The starting design is a 92-residue helical minibinder against the conjugal transfer protein TraB from Streptomyces, and it lays its first two helices across a largely helical patch of the target.

Target sequence: MDNPTSLPPSAGPGSQMVHESLGASPRFLGRLHTEGPELVLADLVHTAARHLDHVHEQFTAAARNAASVLTRAAAGNTSINSLGVLQNRGTQIDILAARRDDAVDRLKETIDAYRQVTASEDAASRAYRPSAVPASAPTVTPPARVARGR

Starting design: SRLLEELLVSQAEAAPEGFIAGYRFLRAAIQAALSSPGESPEVILEAALEAYIDELREEIEEAEDEGDEEEAEELRRLLERYERLRERIERQ

Computed backbone of the complex, before any changes:
């Protein structure tokens, strides 16, 4: 059973953001809820975190490719085709960096929404607290007492 | 050279917290290479570092003007890191 408060050393940026903001891995959030808006938002947080991790991996692979192309071009094999490839790699990493930035924003938004919904549920639970119910009466006392709801 | 590739990849693969800095440095290196075709890897790397260091100094000034001291402090740490990298490369 994974410890919900710890992350593996190789955790991606989405998993790290969820852990820092919510104290748990994205997968664990779905286990905290059985239904309702909390579950829906936990699933959305999980999906957004996985998307950010995926885009980050895509960027890393593209960056490695661009670095390789750049190194070969710099070593004096600078045909026009080599410069065109380098420009294409630059465009590719720009697109992926922008997608990663959008994914970060999306994850922040879903985390904030999740916090709002779970905070509202806590407030609703406190407001409903049945202090007017004779909740605790069944403890030890003999029966006749407490003509209150419980 | 392999040094150039290793430095660029290590910056691009930096921990998620350092992603933006790594991306911007790699982009600066690509731009330097496109602007100076045929230059050696060391010259390209030095040009990229100079460009990115200048960018960081401008952003530090902007953060200070906005009163965002947390941002400014973060950028100052980043600037120091890249200035040390520049010094290391100049010694080689």
């Amino acid at each position: 059973m994974d410890n919900p408060t710890s992350l593996p050393p190789s955790a991606g940026p989405g998993s790290q953001m969820v852990h820092e903001s919510l104290g748990a891995s994205p997968r664990f959030l779905g286990r905290l809820h059985t239904e309702g808006p909390e579950l829906v938002l936990a699933d959305l947080v999980h999906t957004a975190a996985r998307h950010l991790d995926h885009v980050h991996e895509q960027f890393t692979a593209a960056a490695r490719n661009a670095a390789s192309v750049l190194t070969r071009a710099a070593a004096g094999n600078t045909s026009i085709n080599s410069l065109g490839v380098l420009q294409n790699r630059g465009t590719q990493i720009d697109i992926l960096a922008a997608r990663r930035d959008d994914a970060v924003d999306r994850l922040k938004e879903t985390i904030d929404a999740y916090r709002q919904v779970t905070a509202s549920e806590d407030a609703a639970s406190r407001a409903y607290r049945p202090s007017a119910v004779p909740a605790s009466a069944p403890t030890v006392t003999p029966p006749a007492r407490v003509a209150r709801g419980r | 050279s392999r040094l150039l590739e290793e430095l660029l990849v290590s910056q691009a693969e930096a921990a998620p917290e350092g992603f933006i800095a790594g991306y911007r440095f790699l982009r600066a290196a690509i731009q330097a290479a496109l602007s100076s075709p045929g230059e050696s890897p060391e010259v390209i790397l030095e040009a990229a570092l100079e460009a990115y260091i200048d960018e960081l100094r401008e952003e530090i000034e902007e953060a200070e003007d906005e009163g965002d001291e947390e941002e400014a402090e973060e950028l100052r740490r980043l600037l120091e890191r890249y200035e040390r990298l520049r010094e290391r490369i100049e010694r080689q």

Binder helix 1 runs along target Arg64, Ala67, Leu70 and Thr71. Helix 2 stretches from target Phe59 and Arg100, past Ile93 and Asp94, to Leu83 and Leu86, while helix 3 reaches target Ala74. All structures and binding effects here are model predictions, not experimental findings. Swapped residues always belong to the binder, and the starting design serves as the first running best.

The first mutant swaps Ala33 to Ile in helix 2, where the alanine grazes target Leu70 and Leu86. Judged against the running best, its predicted hold is far looser. No reliable pose emerges, perhaps because a β-branched side chain fits this helical site poorly.

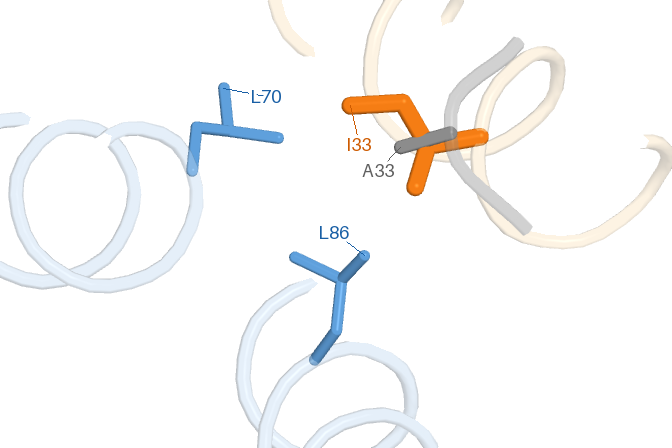
Ala33 to Ile beside target Leu70 and Leu86, with the old side chain gray, the new one orange and target residues blue. Throughout, dashed lines are the polar contacts of just the one model drawn; the text counts only contacts that most of the models share.

The next mutant pairs Ala33 to Arg with Ser40 to Trp, replacing a loop serine that brushes target Ala74. In silico, affinity declines sharply, and the binder's placement is uncertain. A charge among leucines or a bulky ring in the loop could be responsible.

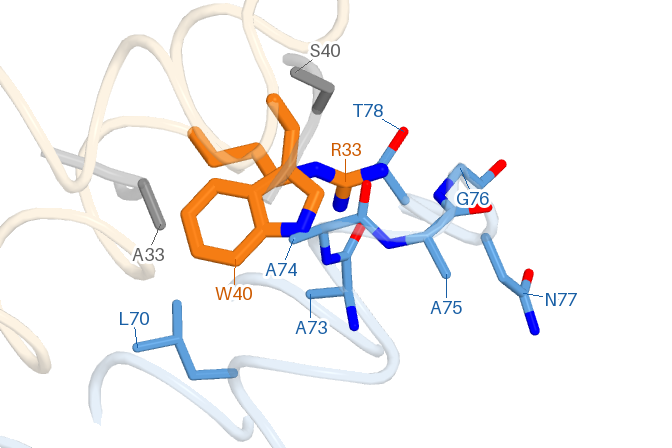
Ala33 to Arg and Ser40 to Trp, overlaid on the earlier pose near target Leu70 and Ala73 to Thr78.

Ala12 to Leu replaces a helix 1 residue that only skims target Phe59, Thr60 and Ala63. Predicted binding goes up. Leucine packs against Phe59, probably filling space that alanine leaves empty, and this mutant becomes the running best.

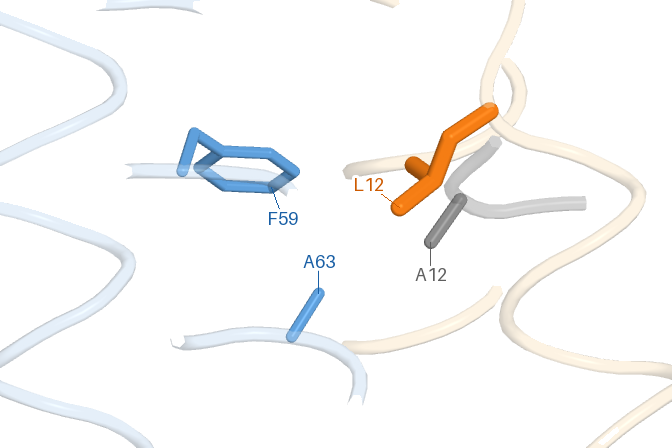
Ala12 to Leu with target Phe59 and Ala63.

Gln31 to Asn in helix 2 comes with Leu78 to Ile in helix 4; neither original residue makes lasting contact with the target. The pair is predicted to stabilize the complex, and both swaps are carried forward. The new residues also stay clear of the target, and binder Arg27 loses its packing on target Ile93, so the contacts do not explain the gain.

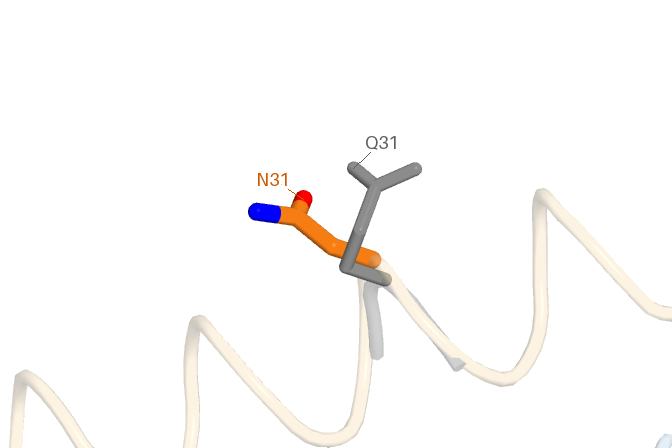
Gln31 to Asn, with no target residue close enough to draw.

Val9 to Ile and Phe19 to Asp alter a valine resting on target Arg64 and a ring lying against target Phe59, Ala97 and Arg100. This mutant's modelled hold is looser than that of the running best. Ile9 keeps the Arg64 contact, but Asp19 only grazes Arg100, and binder Ala14 loses its backbone hydrogen bond to that arginine. Lost nonpolar packing at position 19 is the likelier cause, though neither swap is tested alone.

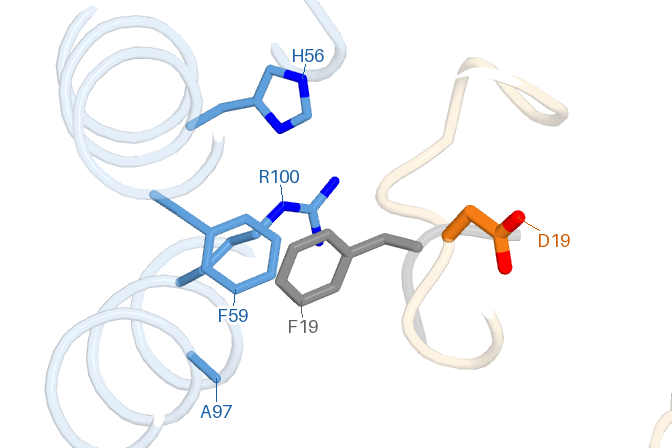
Phe19 to Asp with target His56, Phe59, Ala97 and Arg100.

Ser1 to His and Ala29 to Gln change residues that lightly touch target Thr71 and Leu70, respectively. Computed affinity declines. His1 has no stable contact, Gln29 still only brushes Leu70, and binder Ile30 gains packing on target Ile93, leaving no evident reason for the drop.

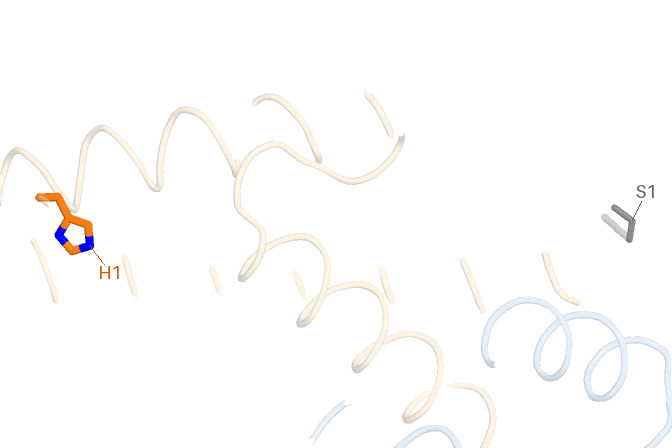
Ser1 to His, with the old binder overlaid on the new pose and no target residue in range.

Tyr23 to Asp removes a helix 2 ring that packs against target Phe59, Ile93, Asp94 and Ala97 and hydrogen-bonds to Asp94. Predicted binding falls steeply. Asp23 still touches Phe59 and forms a salt bridge with target Arg100, but the other contacts vanish and binder Phe19 slips off Phe59. An ion pair apparently cannot replace the ring's broad surface and its hydroxyl.

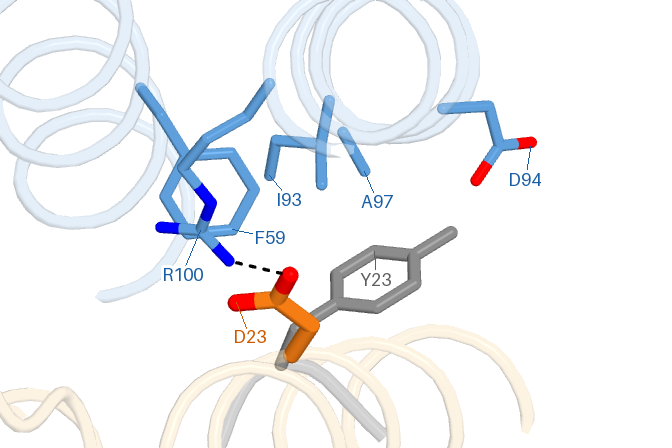
Tyr23 to Asp among target Phe59, Ile93, Asp94, Ala97 and Arg100.

Pro16 to Gly, at a loop residue now just grazing target Arg100, is combined with Phe19 to Leu, at the ring against target Phe59, Ala97 and Arg100. Together they stabilize the modelled complex and give the new running best. Gly16 makes no lasting contact, Leu19 keeps only Phe59, and the hydrogen bond from binder Ala14 is lost. Binder Leu12 moves from target Phe59 to Ala63, while binder Glu5 and Leu26 gain packing on target Thr71 and Ala67, respectively. A freer loop, a smaller nonpolar side chain, or both may let the helices settle more closely.

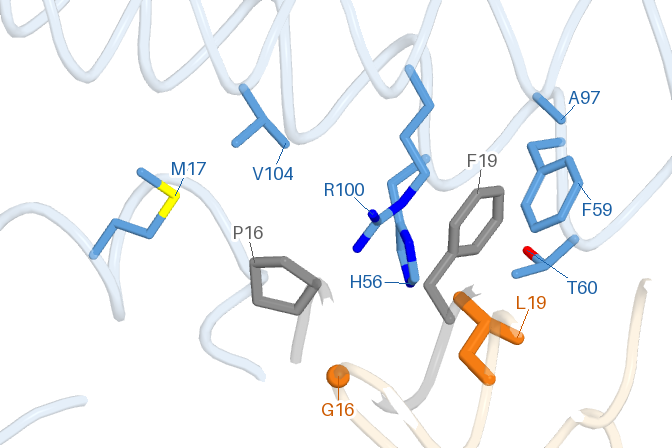
Pro16 to Gly and Phe19 to Leu, with target residues including Phe59, Ala97 and Arg100.

Leu4 to Lys alters a light contact with target Leu70, Thr71 and Ala74, and the accompanying Arg27 to Asn replaces a residue that packs on target Gly90 and forms a salt bridge with Asp94. The predicted hold is far looser, with no dependable pose. Asparagine is too short and neutral to make that bridge, although lysine beside a nonpolar patch may also cost something.

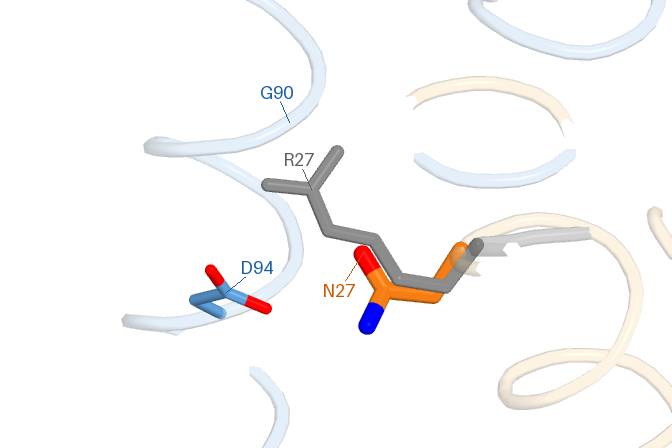
Arg27 to Asn with target Gly90 and Asp94.

Pro41 to Val and Ile44 to Thr change the two helix 3 residues resting on target Ala74. In silico, affinity declines markedly. Val41 keeps the contact, Thr44 nearly loses it, and binder Glu5 trades its backbone hydrogen bond with target Thr71 for a hydrogen bond to Ser68. Less nonpolar cover for Ala74, or loss of the proline's rigidity, may shift the binder.

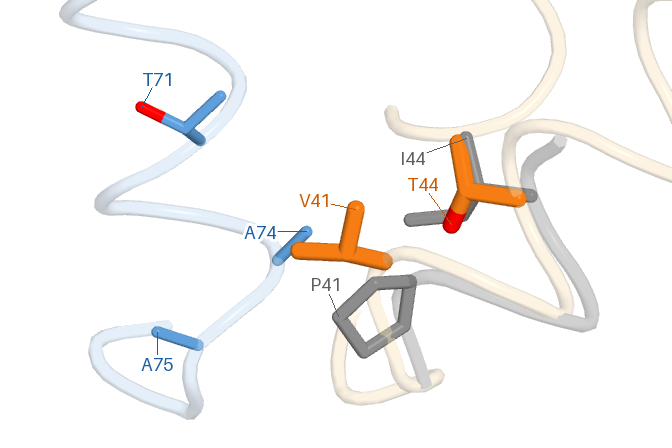
Pro41 to Val and Ile44 to Thr with target Thr71, Ala74 and Ala75.

Ala33 to Tyr, at the slight contact with target Leu70 and Leu86, comes with Gly38 to Tyr, at a loop residue skimming target Thr78. Predicted binding is about flat, and the running best stays. Tyr38 finds no steady partner, but Tyr33 packs against target Leu70, Ala73, Ala74, Leu83 and Leu86. Binder Leu34 and Ile44 lose target Leu86 and Ala74, respectively, so the ring seems to take over its neighbors' contacts. Size alone is thus unlikely to explain the earlier results at position 33.

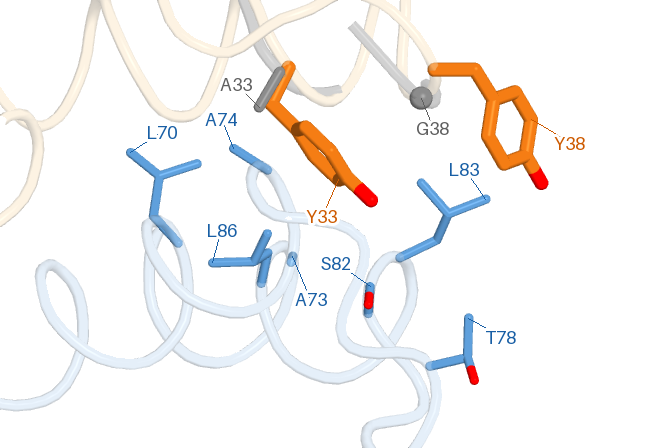
Ala33 to Tyr and Gly38 to Tyr, with target residues including Leu70, Ala74, Thr78 and Leu86.

Arg27 to Ile and Ile30 to Thr replace the partner of target Asp94 and a residue packed against target Leu86. The pair strongly destabilizes the modelled complex, and no convincing pose remains. Either the missing salt bridge or a polar group facing leucine could account for this.

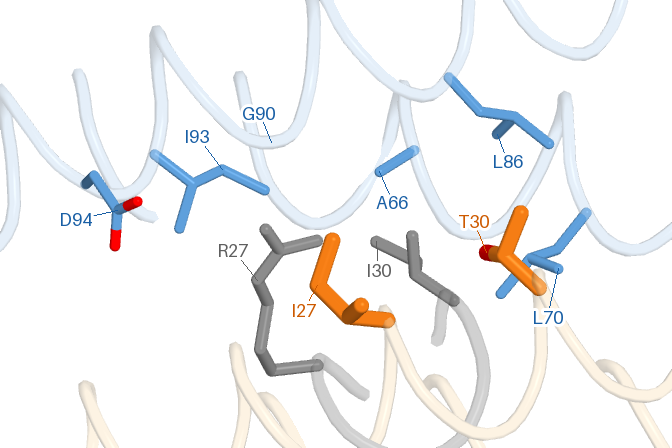
Arg27 to Ile and Ile30 to Thr, with target residues including Leu86, Gly90 and Asp94.

Leu12 to Tyr changes a side chain now seated on target Ala63 and Arg64. Against the running best, the predicted hold is much looser. Tyr12 retains only Ala63, and binder Glu5 loses its backbone hydrogen bond to target Thr71, although binder Glu13 gains a salt bridge with Arg64. The space that suits leucine better than alanine is probably too shallow for this rigid ring.

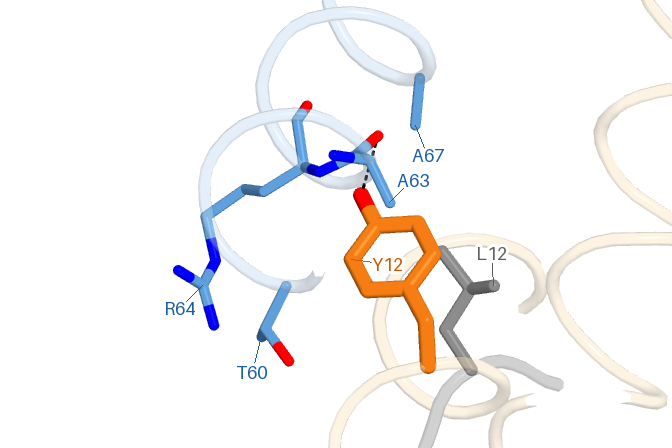
Leu12 to Tyr with target Thr60, Ala63, Arg64 and Ala67.

Glu5 to Phe replaces a residue that packs on target Ser68 and Thr71 and makes the backbone hydrogen bond, while Glu39 to Ala trims a loop residue grazing target Ala74. Computed affinity declines. Phe5 adds packing on target Ala67 but lacks the hydrogen bond, and Ala39 still grazes Ala74. This hydroxyl-bearing edge may prefer a polar partner, though either swap could be the cause.

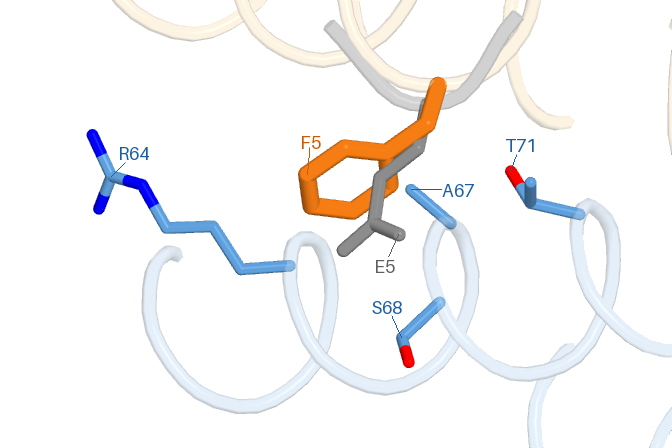
Glu5 to Phe with target Arg64, Ala67, Ser68 and Thr71.

Leu26 to Glu and Ile30 to Asn alter the middle of helix 2, where the leucine meets target Ala63, Ala67 and Ile93 and the isoleucine meets Leu86. Predicted binding is far down, and the pose is unreliable. Burying charged and polar groups against this nonpolar surface probably costs solvation with little in return.

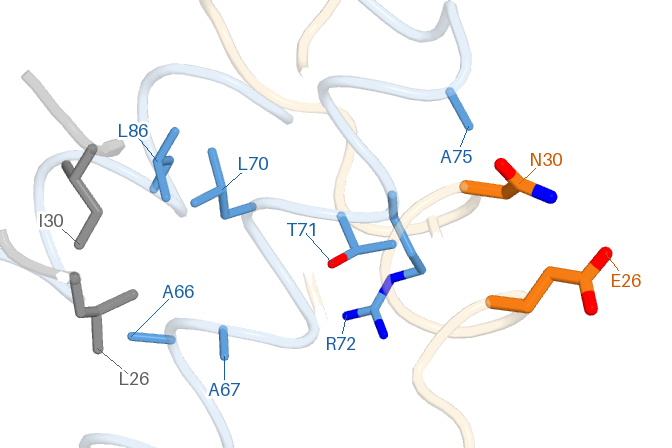
Leu26 to Glu and Ile30 to Asn, overlaid on the earlier pose near target Ala67, Leu70 and Leu86.

Ile30 to Ser and Leu34 to Arg change the same Leu86 contact and a leucine lying against target Leu83, Leu86 and Gln87. The swaps are predicted to destabilize the complex severely, leaving no trustworthy pose. Both remove nonpolar cover from the target's leucines, a plausible cause, though their shares cannot be separated.

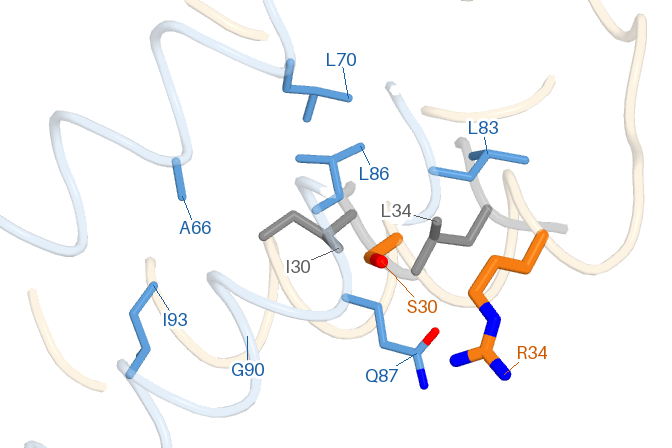
Ile30 to Ser and Leu34 to Arg, with target residues including Leu83, Leu86 and Gln87.

Glu50 to Arg reverses a helix 3 charge that has no lasting contact with the target. The modelled hold is neither firmer nor looser, and the swap is not kept. Arg50 also stays off the target, which probably explains the indifference.

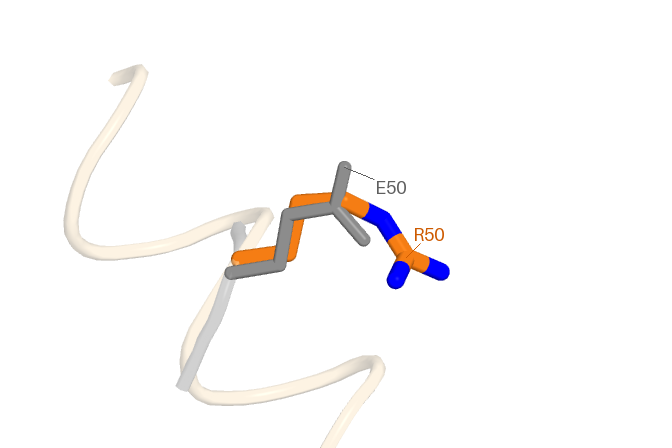
Glu50 to Arg, with no target residue near enough to draw.

The overall best design carries Ala12 to Leu, Pro16 to Gly, Phe19 to Leu, Gln31 to Asn and Leu78 to Ile. It is predicted to bind far better than the starting design, with a confidently modelled interface.

Final design: SRLLEELLVSQLEAAGEGLIAGYRFLRAAINAALSSPGESPEVILEAALEAYIDELREEIEEAEDEGDEEEAEELRRILERYERLRERIERQ

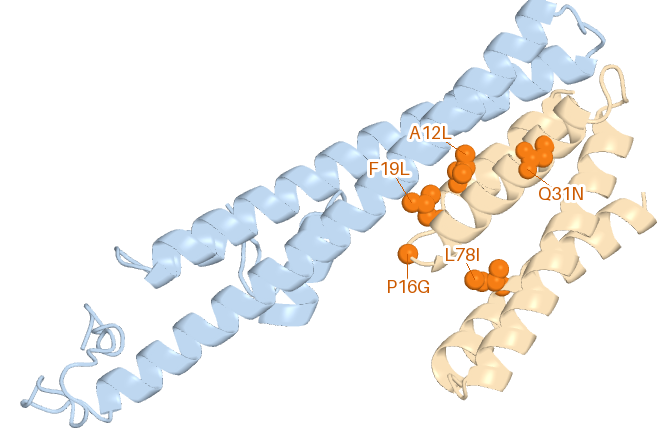
The final complex, with the target pale blue, the binder pale orange and side chains that differ from the start as orange spheres.

Against this target, the predictions favor a continuous nonpolar face edged with polar contacts. The clearest preferences, from single swaps, are binder Leu12 beside target Ala63 and Arg64, and binder Tyr23 spanning target Phe59, Ile93 and Ala97 while hydrogen-bonding to Asp94. Paired swaps point to aliphatic side chains at binder position 19 for target Phe59, position 26 for Ala63, Ala67 and Ile93, and positions 30 and 34 for the Leu83 and Leu86 patch. They also support keeping binder Pro41 and Ile44 over target Ala74, Arg27 opposite target Asp94, and Glu5 beside target Ser68 and Thr71. The predictions disfavor tyrosine at binder position 12, aspartate at 23, isoleucine at 33, and polar or charged replacements within the nonpolar face.